Mutating a nanobody against a PTS EIIB domain

The target is a PTS EIIB type-3 domain-containing protein from Bacillota: MNIYLFCSGGFSTSLLAQNMKNEFNKQGYDDIEVEAYDYGSLDDVVEDADLILLAPQIAWVKNDVNEEYPEKKVMVMEMTDFGSMNGERMVNKIKESLGI

The starting nanobody, our first template, numbered sequentially along the chain: QVQLQESGGGLVQPGGSLRLSCAASGSISSINYWGWYRQTPGNQRELVATITFDGSRLYADSLKGRFTISRENAENTVYLQMNSLKPEDTAIYYCKYVQFPGRRQSEEYWGQGTQVTVSS

The two are predicted to dock like this:
Amino acid sequence: MNIYLFCSGGFSTSLLAQNMKNEFNKQGYDDIEVEAYDYGSLDDVVEDADLILLAPQIAWVKNDVNEEYPEKKVMVMEMTDFGSMNGERMVNKIKESLGI
Amino acid sequence: QVQLQESGGGLVQPGGSLRLSCAASGSISSINYWGWYRQTPGNQRELVATITFDGSRLYADSLKGRFTISRENAENTVYLQMNSLKPEDTAIYYCKYVQFPGRRQSEEYWGQGTQVTVSS
């Protein structure tokens, strides 16, 4: 399962993606990949995404992304979940949303 | 094309305050956000705060209550008010500016960095 996290620019988003992958592994999900991409590359990588996860700073794009890729699941991170940077709350919300 | 000008850093005693500024000039888009990041030697840059064009603010959990991000749209300027400064806040502070001039177009700009030193 591929979870692709989109933001504009990299340091915090890449760290958050790594922390989320580590949290999934800690919770017993060894087959979940979490990768960070720049929003400008979304169209190039989206085919392989099972979940499109949008940083709160770009929440305004959600409807456009849903319209263009209606078969993809799209979620927006809450501000507080992004600010934690440890990924645990976001992982738990994803699990609830996906029924895993 | 966008240019950033940072200012407001310096040396301050523990418990003191500083206000950082970062101004953008050039081809400014209306959909944008700002961030402040900080870095100590040997470590990655860490997020301090962001503010989006609609005024929504985000703070790193460890910094809530002491630091306030704000923006002035007429001047294309972001501010970081830092209160109750501690020696562990000593770092280089970077502003980040991100704008979205068109569909799937994002542009990221970083300031040169401003030293903040908290020491007696």
């Amino acid at each position: 399962m591929n979870i692709y996290l989109f933001c504009s620019g990299g340091f915090s988003t890449s760290l958050l993606a790594q922390n989320m992958k580590n949290e999934f592994n800690k919770q017993g999900y060894d087959d979940i990949e979490v990768e960070a991409y720049d929003y400008g590359s979304l169209d190039d990588v989206v085919e392989d995404a099972d979940l499109i996860l949008l940083a709160p700073q770009i929440a305004w794009v959600k409807n456009d992304v849903n319209e263009e890729y209606p078969e993809k699941k799209v979620m927006v991170m809450e501000m507080t979940d992004f600010g934690s940077m440890n990924g645990e709350r976001m992982v738990n919300k994803i699990k609830e949303s996906l029924g895993i | 094309q966008v240019q950033l000008q940072e200012s407001g850093g310096g040396l301050v005693q523990p418990g003191g305050s500083l206000r950082l500024s970062c101004a953008a000039s050039g081809s400014i888009s209306s959909i944008n956000y700002w961030g402040w990041y900080r870095q100590t030697p040997g470590n990655q840059r860490e997020l301090v705060a962001t503010i989006t064009f609609d005024g929504s603010r985000l703070y790193a959990d460890s910094l809530k209550g002491r630091f306030t991000i704000s923006r002035e749209n007429a001047e294309n300027t972001v501010y970081l008010q830092m209160n109750s400064l501690k020696p562990e806040d000593t770092a280089i502070y970077y502003c980040k500016y991100v704008q979205f001039p068109g569909r799937r177009q994002s542009e990221e700009y970083w300031g040169q960095g401003t030293q903040v030193t908290v020491s007696s």

All structures and binding changes here are computed predictions, not observations.

1. Problem: The binder's Y33 (CDR1) hydrogen-bonds to target S8 and packs on Q57. In CDR3, R104 hydrogen-bonds to target Y39 and forms salt bridges with D43, D64 and E68, while S106 hydrogen-bonds to D38. Would Y33->V + R104->N + S106->D be predicted to bind less well than the template? Solution: Yes, far weaker binding is predicted, and no reliable pose emerges. Removing a positive charge and adding a negative one probably suits this acidic patch poorly, though the lost ring may matter too.

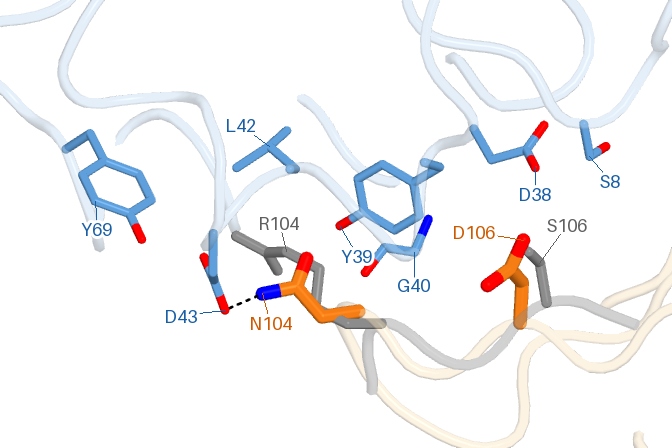
R104->N and S106->D near target D38, Y39 and D43, with old side chains gray, new ones orange and target residues blue. Only one of the repeated predictions is pictured each time, with dashes for its possible hydrogen bonds; the discussion ignores those that don't recur across predictions.

2. Problem: Y33 still meets target S8 and Q57, and L58 (CDR2) rests on target M79 and F82. What's the predicted verdict on Y33->H + L58->I? Solution: Neutral, with predicted binding about the same, so the template stays. H33 keeps a hydrogen bond to S8 and the Q57 packing, while I58 trades F82 for P56 and Q57. Binder D61 gains a salt bridge to target R89, but binder T50 loses its hydrogen bond to Q57. Gains and losses may cancel.

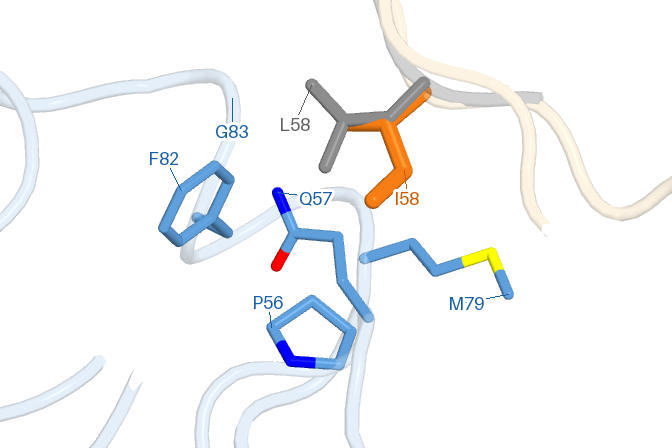
L58->I beside target P56, Q57, M79 and F82.

3. Problem: F53 (CDR2) lies against target W60, and R104 pairs with the target's acidic side chains. Is predicted binding worse or better with F53->I + R104->E? Solution: Far worse, and the model cannot place the binder with confidence. A glutamate would likely be repelled by D43, D64 and E68, although the loss of the aromatic ring comes with it.

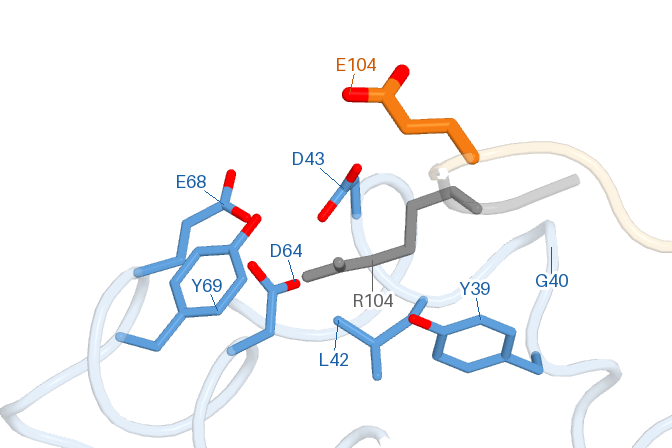
R104->E laid onto the earlier pose, near target D43, D64 and E68.

4. Problem: In CDR3, R103 forms salt bridges with target D43 and E68, while Q105 has no lasting contact. In the computational model, does R103->H + Q105->V tighten or loosen the complex? Solution: It tightens the modelled complex, and this becomes the template. H103 hydrogen-bonds to E68, and V105 also stays off the target. The salt bridges at 103 seem dispensable, but the contacts do not explain the gain, and neither mutation can claim it alone.

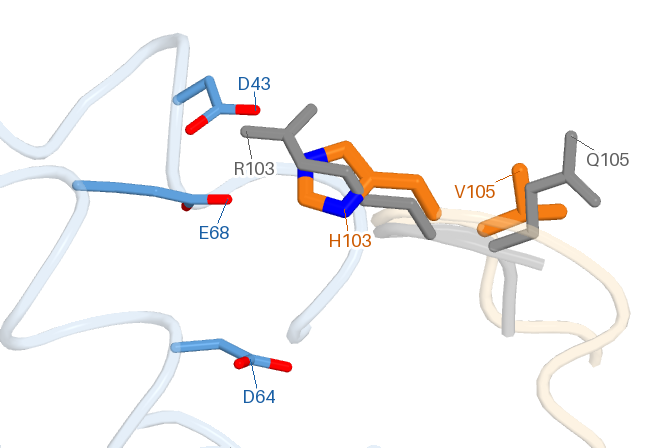
R103->H and Q105->V with target D43, D64 and E68.

5. Problem: Y33 touches target S8 and Q57, while R104 runs along target Y39, G40 and L42 and pairs with D43 and E68. Would Y33->D + R104->H be predicted to bind less well than the template? Solution: Yes, much weaker binding is predicted, with no trustworthy pose. Histidine, shorter and mostly uncharged, probably cannot replace arginine here, and aspartate offers no ring at 33. Either could be responsible.

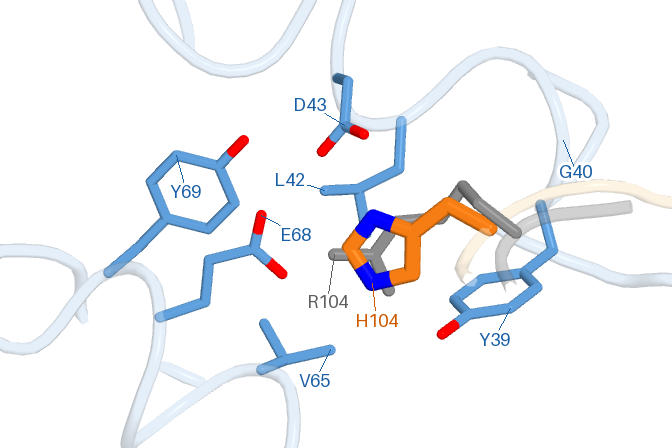
R104->H near target Y39, L42, D43 and E68.

6. Problem: F53 packs on target W60, R57 (CDR2) grazes target M79, and E108 (CDR3) brushes target S8, G9 and G10. What's the predicted verdict on F53->S + R57->L + E108->D? Solution: Unfavorable, with weaker binding predicted. S53 leaves W60, while L57 and D108 remain marginal. Binder K96 gains a hydrogen bond to target G9, but binder D61 loses its backbone bond to target G83. The lost aromatic packing is a plausible cause.

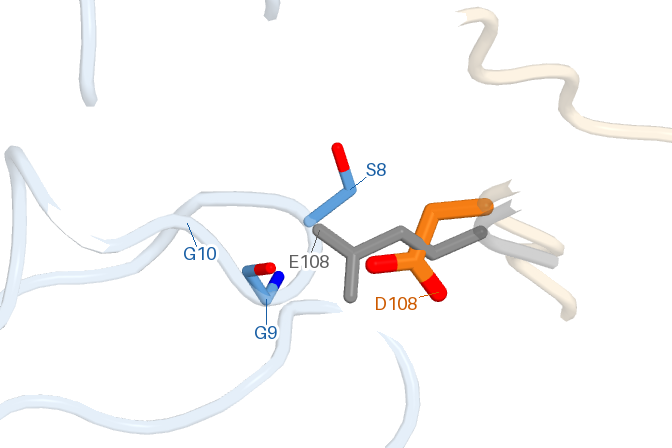
E108->D beside target S8, G9 and G10.

7. Problem: In the current template, L58 sits against target P56, M79 and F82. Is predicted binding worse or better with L58->V? Solution: Better, and the mutation is carried forward. V58 keeps P56 and M79 but not F82, and binder T52 comes off target Q57. Since no contact is gained, the reason is uncertain; a shorter hydrophobic side chain may simply fit more comfortably.

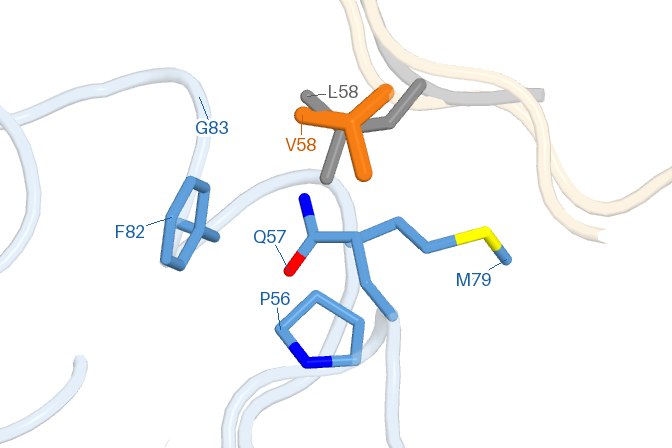
L58->V among target P56, M79 and F82.

8. Problem: I31 (CDR1) packs on target W60, Y33 hydrogen-bonds to target S8 and packs on Q57, and E108 only skims target S8 to G10. In the computational model, does I31->K + Y33->F + E108->I tighten or loosen the complex? Solution: It tightens the modelled complex, giving a new template. K31 still lies on W60, F33 packs on S8 and Q57, and I108 settles on S8. Binder K96 now hydrogen-bonds to S8 and the G9 backbone, and binder Q44 replaces R45 against target F11. Removing the neighboring hydroxyl and negative charge may free K96 to engage this loop, but the credit cannot be divided.

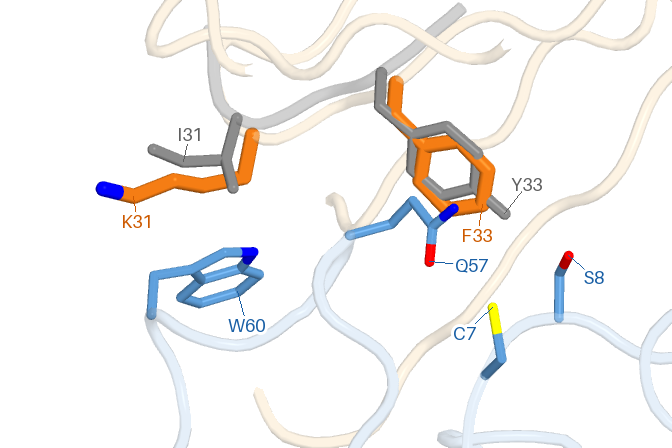
Y33->F and I31->K with target S8, Q57 and W60.

9. Problem: K31 rests on target W60, V58 now touches target P56, M79 and F82, and H103 hydrogen-bonds to target E68. Would K31->I + V58->L + H103->R be predicted to bind less well than the template? Solution: Yes, far weaker binding is predicted. I31 keeps W60, L58 loses P56, and R103 forms salt bridges with D64 and E68. Those bridges do not rescue the design. Leucine's disadvantage in step 7 suggests that it contributes to the drop.

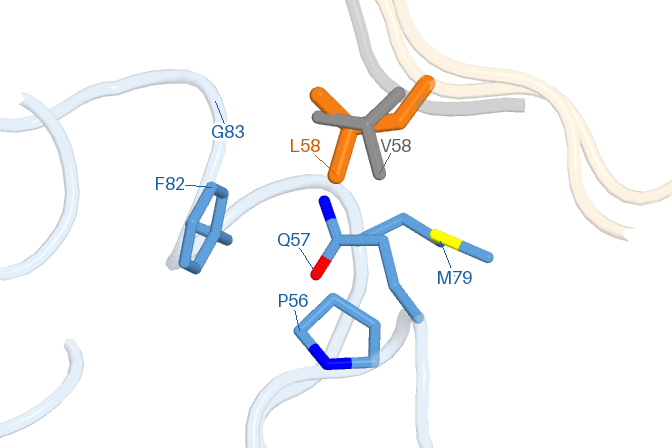
V58->L near target P56, M79 and F82.

10. Problem: F33 packs on target S8 and Q57, and V58 on target P56, M79 and F82. What's the predicted verdict on F33->Y + V58->L? Solution: Strongly unfavorable, with much weaker binding predicted. Y33 packs as F33 did, with no hydrogen bond to the target from its hydroxyl. L58 again misses P56, and binder K96 switches from the S8 side chain to its backbone. These modest shifts hardly explain so large a loss.

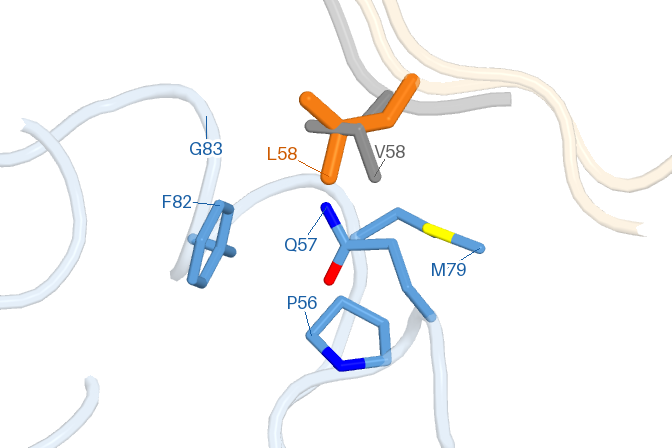
V58->L with target P56, Q57, M79 and F82.

11. Problem: The ring of F53 leans on target W60. Is predicted binding worse or better with F53->L? Solution: Far worse. L53 makes no stable contact. Binder T52 picks up target Q57 and M79, but binder L47, T50 and V58 lose packing on F82, Q57 and P56, respectively. With only one mutation involved, we can infer that hydrophobicity is not enough: the tryptophan seems to need a broad aromatic partner.

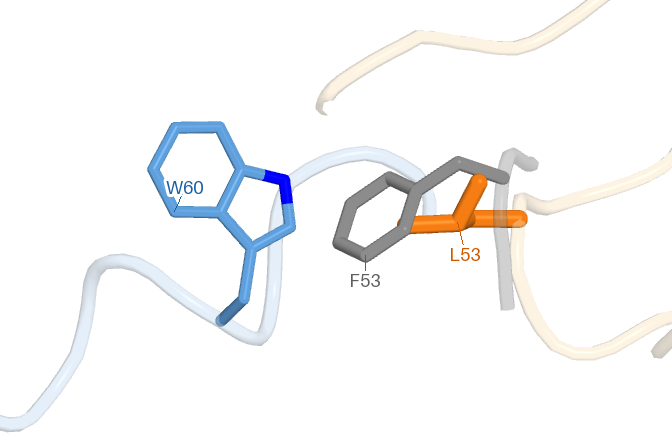
F53->L next to target W60.

12. Problem: F33 lies against target S8 and Q57. In the computational model, does F33->N tighten or loosen the complex? Solution: It loosens the modelled complex greatly. N33 hydrogen-bonds to the Q57 backbone but gives up the packing, and binder K96 loses its bond to S8. A ring's bulk is probably worth more here than a polar contact, which also fits histidine being tolerated in step 2.

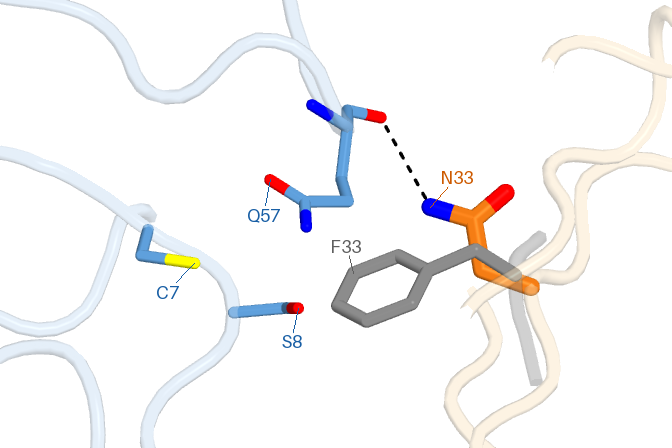
F33->N near target C7, S8 and Q57.

13. Problem: R104 hydrogen-bonds to target Y39 and bridges to D43, D64 and E68, while S106 hydrogen-bonds to target D38. Would R104->N + S106->V be predicted to bind less well than the template? Solution: Yes, far weaker binding is predicted, and the pose becomes uncertain. Asparagine lacks arginine's reach and charge, and valine has no hydroxyl for D38. Every variant lacking R104 has fared this way, which suggests an anchor, although it is never mutated alone.

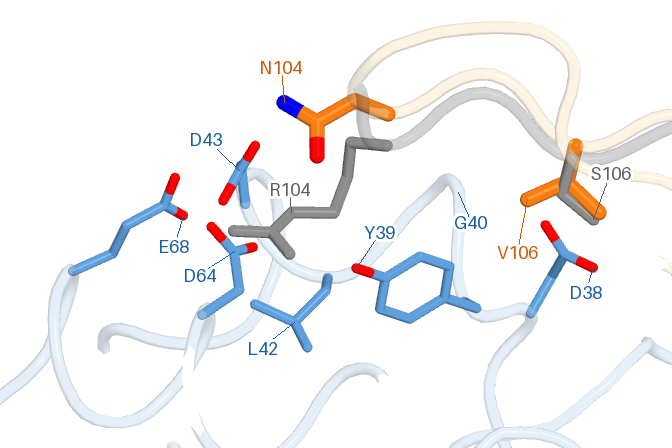
R104->N and S106->V laid onto the earlier pose, near target D38, Y39, D43 and E68.

14. Problem: V58 contacts target P56, M79 and F82, Y59 (CDR2) just reaches target G83, and I108 packs on target S8. What's the predicted verdict on V58->L + Y59->N + I108->N? Solution: Unfavorable; predicted binding weakens. L58 keeps M79 but moves toward T80 and G83, N59 is out of contact, and N108 only brushes S8, G9 and D38. Binder D61 also loses its backbone bond to G83. Poorer packing at both 58 and 108 may be the cause.

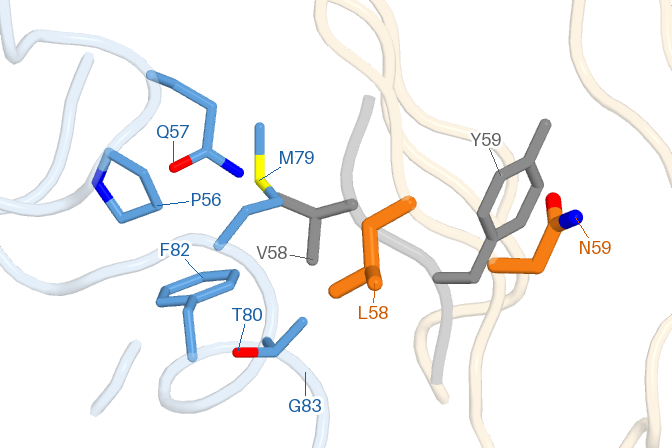
V58->L and Y59->N near target P56, M79, T80 and G83.

15. Problem: V58 sits on target P56, M79 and F82, V105 has no regular partner, and I108 rests on target S8. Is predicted binding worse or better with V58->L + V105->Y + I108->E? Solution: Far worse, and the binder shifts position. L58 retains only M79, Y105 finds no partner, and E108 packs on G9. The binder's framework also loses contacts with target F11, F82 and G83, so the damage probably involves how the whole nanobody sits.

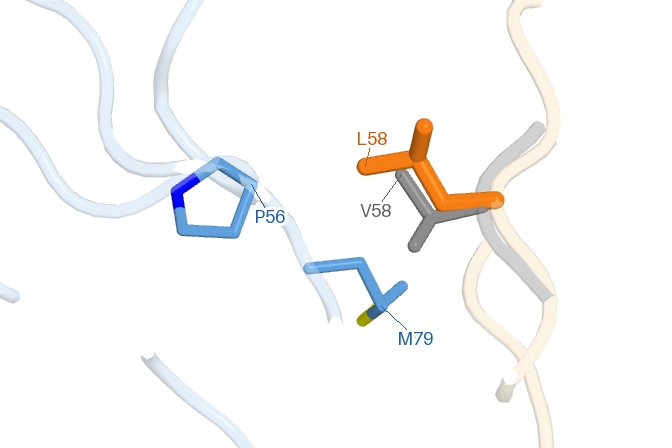
V58->L near target P56 and M79, with the old binder laid onto the new pose.

16. Problem: R57 grazes target M79, H103 hydrogen-bonds to target E68, and I108 packs on target S8. In the computational model, does R57->T + H103->R + I108->E tighten or loosen the complex? Solution: It loosens the modelled complex. T57 remains peripheral, R103 forms a salt bridge with E68, and E108 only skims S8 and G9. Binder K96 loses its bond to G9, perhaps because the glutamate competes for the lysine, though no mutation is isolated here.

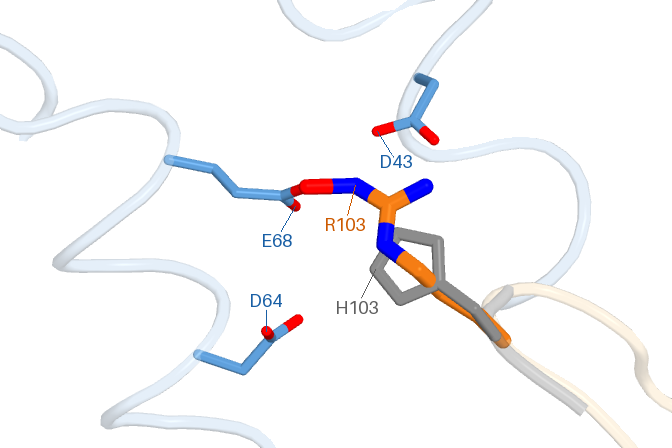
H103->R with target D43, D64 and E68.

The best design overall is the template from step 8, carrying I31->K + Y33->F + L58->V + R103->H + Q105->V + E108->I. It has a confident modelled interface and is predicted to bind far better than the start.

Its sequence: QVQLQESGGGLVQPGGSLRLSCAASGSISSKNFWGWYRQTPGNQRELVATITFDGSRVYADSLKGRFTISRENAENTVYLQMNSLKPEDTAIYYCKYVQFPGHRVSEIYWGQGTQVTVSS

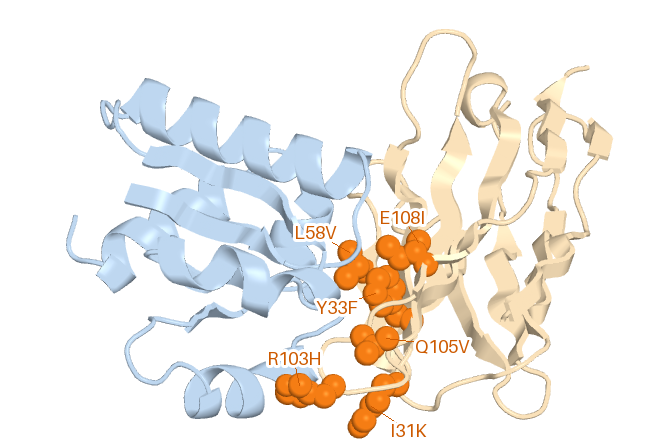
The whole final complex, target pale blue and binder pale orange, with side chains that differ from the start as orange spheres.

So what does this target want? The predictions favor a long, positive side chain, binder R104, lying along target Y39 and reaching D43, D64 and E68, with the hydroxyl of binder S106 on target D38. They favor aromatic rings: binder F53 and F100 against target W60, and binder F33 against target S8 and Q57. The target's P56, M79 and F82 patch suits a small hydrophobic residue, binder V58. The target's S8 and G9 take hydrogen bonds from binder K96, with binder V98 and I108 packing on S8. Binder K31, H103 and V105 belong to favored combinations, but their separate worth is unknown.

The predictions argue against replacing binder R104, removing the ring at 33 or 53, and restoring leucine at 58. More tentatively, they disfavor a polar or acidic residue at 108 and arginine at 103, where an added salt bridge does not guarantee a tighter modelled complex.